Side-chain swaps in a minibinder against a GNAT family acetyltransferase

The target is a GNAT family acetyltransferase from Morganellaceae, and the sequence used here may be one domain of the protein. The site takes in a helix near its N-terminus, a nearby stretch of beta sheet, part of a second helix and some loops.

Target sequence: MNIPLYYLRHYQSIEKTFWTSICEHSIQIAQHTICYLTPLDSPAFNFIYLQPESTIHTFMQAHNLFVAQKKNHTLVIPEEMLPQIVEEAEALNYKRDSVTTAMALSLDEQREVALPDHQIDIVLANHDLSLWAKPLVSAFYLSDEHDQVINEYVRYHEDALQQGAPQFHLVLLVDGEPATSMTVTIEGQLARFDDIGTEPSHQGKGYASQLINYALAFCRQQGVEHCFLDASEAGFDLYKKFGFEPLFRYINYVWCK

The binder is a 90-residue minibinder that meets this site with two helices.

Starting binder sequence: MSEEKKRLMALAEILEAEIDALEAESAKLEEPIGPLSVELFRASKNGEDTPEYKRVKKQLEAAQAIYNANRAKVEAVLDKWYRTLKKIMA

All structures and binding outcomes described here come from computational prediction, and none has been measured. Each variant is built on the template, meaning the best design so far, and is compared with it. Swaps are always made in the binder.

1. E75K reverses a charge on the binder's second helix, where the glutamate hydrogen-bonds to target S13. The result is a large predicted loss, and the starting design remains the template. The variant cannot be placed on the target with confidence, so its contacts are unknown. One possible cause is repulsion between the lysine and target R9, a helical turn away from S13.

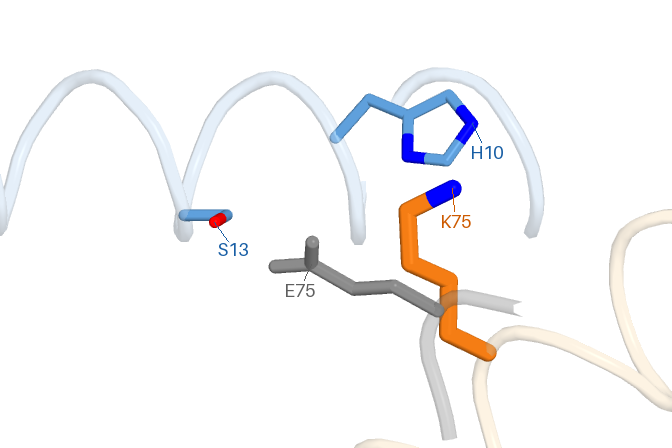
E75K is shown beside target H10 and S13, with the old side chain in gray, the new one in orange and target residues in blue. The close-ups each come from a single predicted structure, whose polar contacts are dashed; the text goes by what most predictions agree on, which may be fewer bonds.

2. E16W puts tryptophan on the binder's first helix, replacing a glutamate that rests against target M1. The modelled interaction gets weaker, and the swap is dropped. No reliable pose emerges. The bulky ring may fit poorly beside the target's N-terminus, or the lost negative charge may matter there.

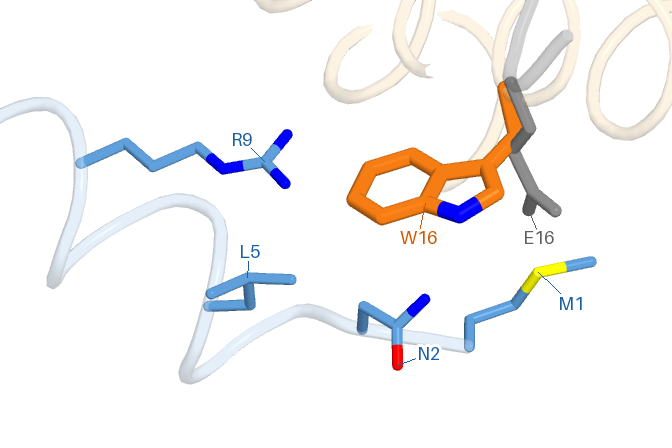
E16W is shown with target M1, N2, L5 and R9.

3. Y82L replaces a tyrosine on the binder's second helix that lies against target Y6 and H226 and hydrogen-bonds to target Y7. Predicted affinity decreases sharply, so the template keeps its tyrosine. The variant's placement is uncertain. Leucine is hydrophobic but has neither the flat ring nor the hydroxyl, and this swap alone cannot tell which is missed.

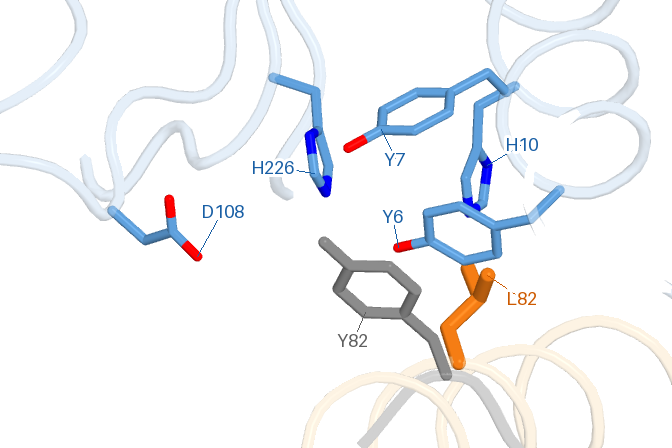
Y82L is laid onto the earlier design's pose, with target Y6, Y7, H10, D108 and H226.

4. E16M exchanges the glutamate next to target M1 for a flexible, nonpolar methionine. The modelled interaction gets much weaker, and E16 stays. Again there is no trustworthy pose to inspect. Since both slender methionine and bulky tryptophan lose ground, size alone is an unlikely explanation, and the glutamate's charge or polarity may be what counts.

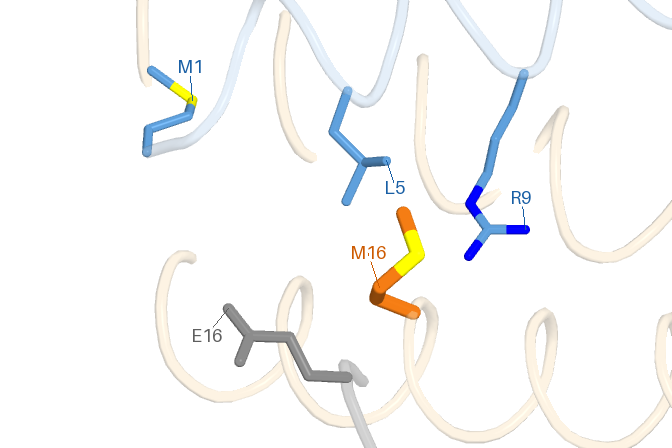
E16M is shown with target M1, L5 and R9.

5. E75F puts an aromatic ring in place of the glutamate that hydrogen-bonds to target S13. This brings a large predicted gain, and the variant becomes the template. The phenylalanine sits against target R9, H10 and S13, while elsewhere binder E30 gains a hydrogen bond to the backbone of target Q31. Arginine and histidine are polar, but both offer flat surfaces that a ring can cover. Phenylalanine probably exploits these without bringing in a positive charge as lysine does.

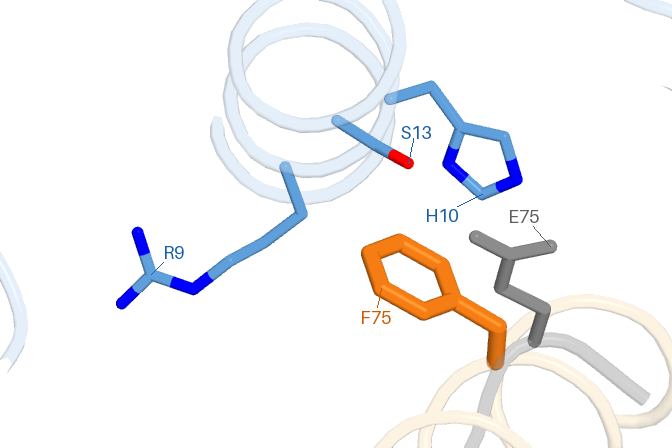
E75F is shown with target R9, H10 and S13.

6. F41Y adds a hydroxyl to a ring on the binder's first helix that nestles among target H25, I27, L37, L65 and Q69. Predicted affinity decreases, and the template keeps F41. The tyrosine has the same neighbours and adds a hydrogen bond to Q69. Farther away, binder M89 gains contact with target I3, but binder L78 and W81 lose touch with target H10 and Y6, respectively. Burying a hydroxyl in this largely nonpolar patch may cost more than the new bond repays.

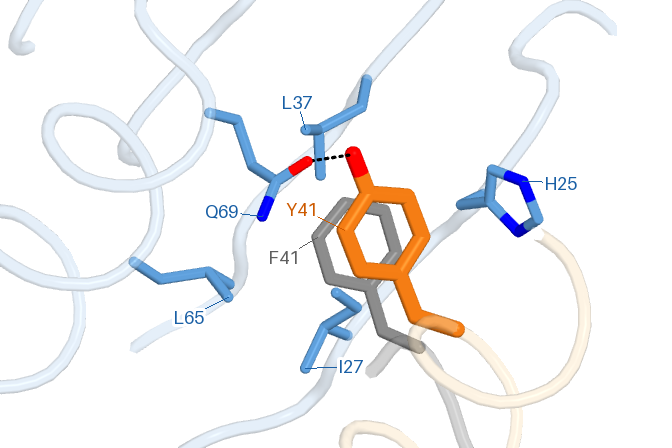
F41Y is shown with target H25, I27, L37, L65 and Q69.

7. E30F, on the binder's first helix, replaces a glutamate that touches target Q28, A30 and Q31 and hydrogen-bonds to Q28 and the backbone of Q31. The modelled interaction gets stronger, so F30 joins F75 in the template. The ring covers the same residues without those bonds. Binder S37 shifts from target I27 to Q28, bonding to its backbone, and binder Q64 also bonds to Q28, while binder L78 loses contact with target M1 and H10. The likely benefit is broader packing, with other binder residues meeting the polar needs of Q28.

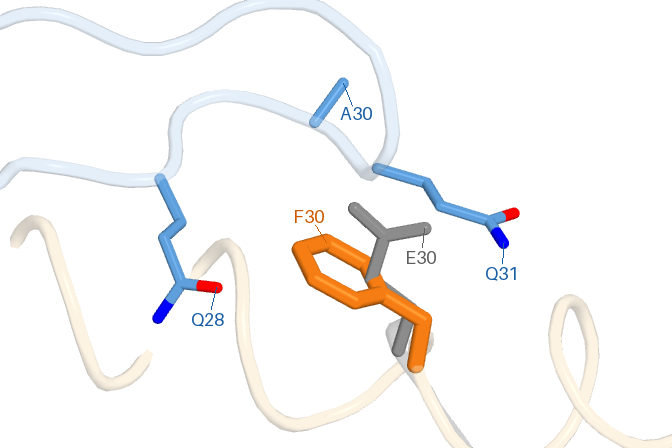
E30F is shown with target Q28, A30 and Q31.

8. I19Y places tyrosine on the binder's first helix, where isoleucine touches target M1. Predicted affinity increases, and the swap is carried forward with F30 and F75. The tyrosine leans on target L5 and hydrogen-bonds to target R9, although binder F75 loses contact with target S13 and binder D79 loses its bond to target Y6. The longer side chain seems to suit a spot where a nonpolar residue and a hydrogen-bond donor lie side by side.

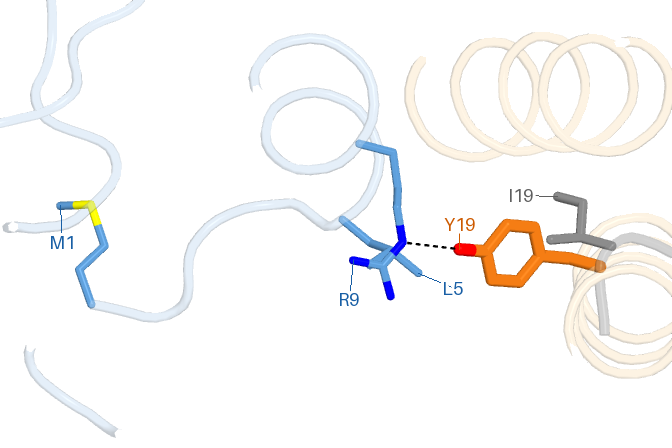
I19Y is shown with target M1, L5 and R9.

9. K58R trades one positive side chain for another on the binder's second helix, at a position with no lasting target contact. Predicted affinity is essentially unchanged, and the template stays as it is. The arginine does not engage the target either, which probably explains the result. Elsewhere, binder L85 and K86 pick up target N2 and I3, respectively, and binder Y67 no longer lies against target Q31.

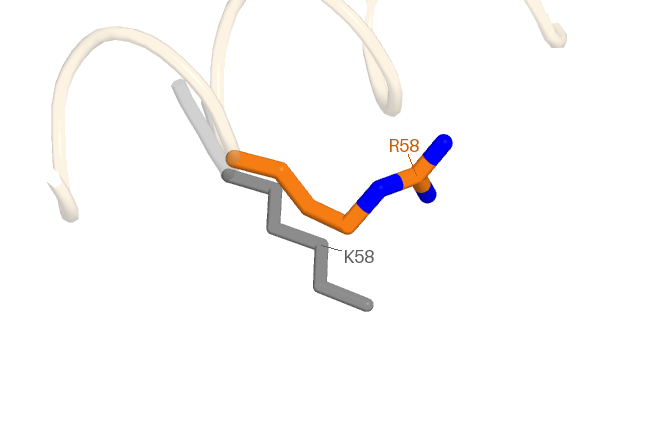
K58R is shown with no target residue close enough to be drawn.

10. Y82F removes the hydroxyl from the tyrosine that now rests against target Y6 and Y7 and hydrogen-bonds to Y7. The modelled interaction holds about steady, and Y82 is retained. Phenylalanine gives up the bond but contacts target I3, Y6 and Y7. Set beside the large predicted loss with leucine, albeit on an earlier template, this suggests that the ring matters more than the hydroxyl.

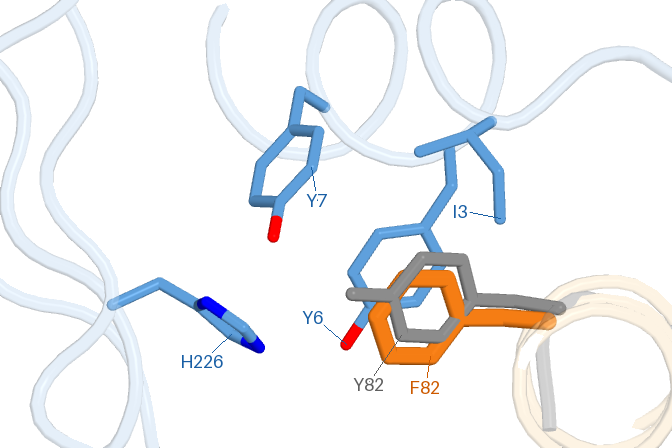
Y82F is shown with target I3, Y6, Y7 and H226.

11. D79S shortens and neutralizes an aspartate on the binder's second helix that hydrogen-bonds to target H10. There is no clear predicted gain or loss, so the swap is not kept. Serine only grazes target Y6 and H10. The aspartate's bond appears to add little, perhaps because water can serve the histidine about as well.

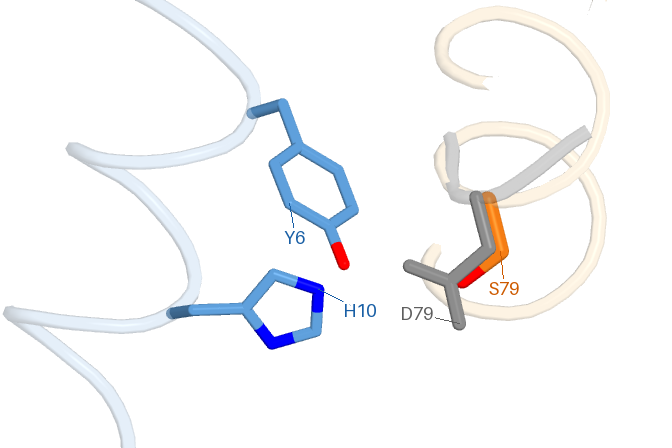
D79S is shown with target Y6 and H10.

12. S44Q lengthens a serine on the binder's first helix that just brushes target H25. Predicted affinity stays about level, leaving the template unchanged. Glutamine makes fuller contact with H25, and binder F75 regains target S13. The cost of holding a flexible side chain still may offset the added contact.

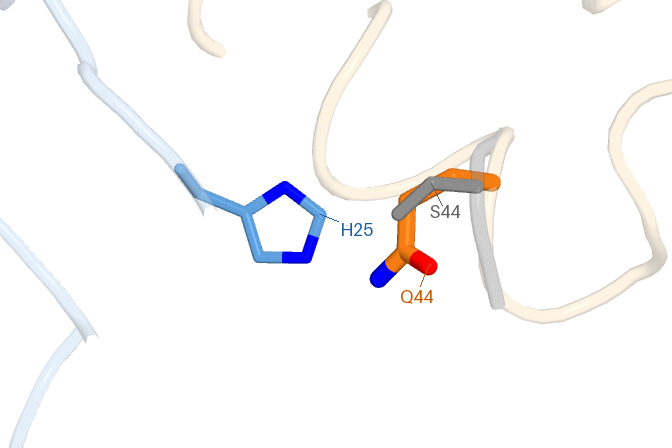
S44Q is shown with target H25.

13. S44E puts a negative charge at the same position, where serine scarcely reaches target H25. The modelled interaction is much the same, and S44 remains. Glutamate hydrogen-bonds to H25 and binder F75 again touches target S13, but binder K45 loses its bond to target Q69. With serine, glutamine and glutamate faring alike, this position probably contributes little.

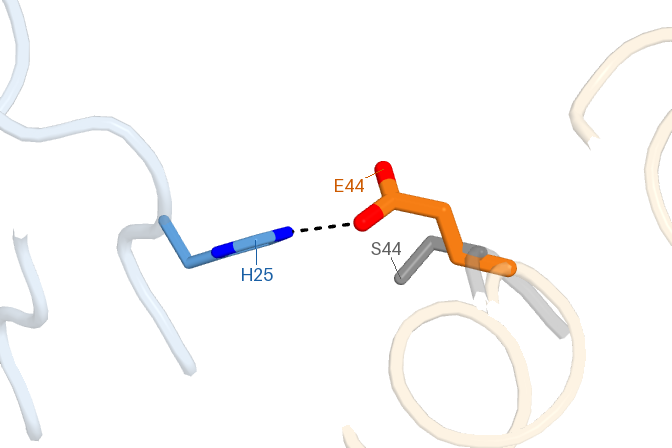
S44E is shown with target H25.

14. E23K reverses the charge of a glutamate on the binder's first helix that forms a salt bridge with target R9. A large predicted loss follows, and the template keeps E23. No dependable pose is found for the variant. Most likely, attraction to the arginine has turned into repulsion.

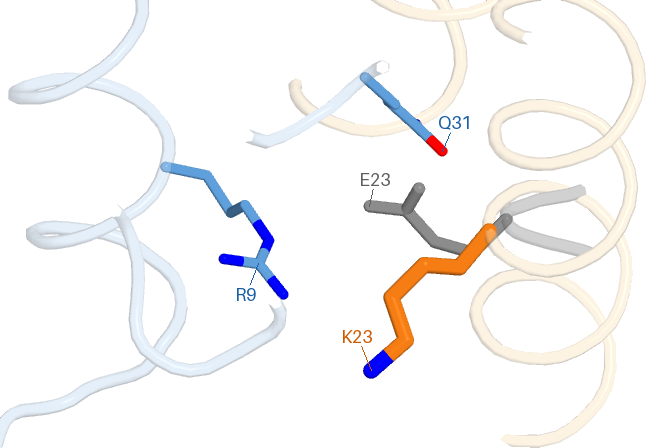
E23K is laid onto the earlier design's pose, with target R9 and Q31.

The best design overall is variant 8, which carries I19Y/E30F/E75F. Its predicted affinity is far higher than that of the starting design, and its interface is modelled with confidence.

Final binder sequence: MSEEKKRLMALAEILEAEYDALEAESAKLFEPIGPLSVELFRASKNGEDTPEYKRVKKQLEAAQAIYNANRAKVFAVLDKWYRTLKKIMA

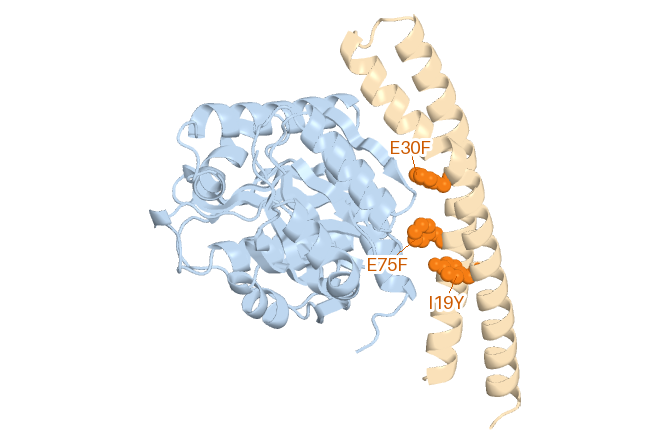
The whole final complex is shown with the target in pale blue, the binder in pale orange and the side chains of I19Y/E30F/E75F as orange spheres.

Against this target, the predictions favor aromatic side chains along both binder helices. Facing the target's N-terminal helix, they favor phenylalanine at binder position 75, over R9 and H10, and tyrosine at 19, reaching L5 and R9. At 82, either tyrosine or phenylalanine serves against target Y6 and Y7. Toward the sheet, they favor phenylalanine at 30, covering target Q28, A30 and Q31, and phenylalanine over tyrosine at 41, in the nonpolar patch around target I27, L37 and L65.

They also favor keeping binder E23, paired with target R9, and binder E16, although its contacts do not explain why. The swaps to avoid are lysine at 23 or 75, tryptophan or methionine at 16, and leucine at 82. Those tried at 44, 58 and 79 make little predicted difference, and an extra hydrogen bond does not by itself promise a stronger modelled interaction.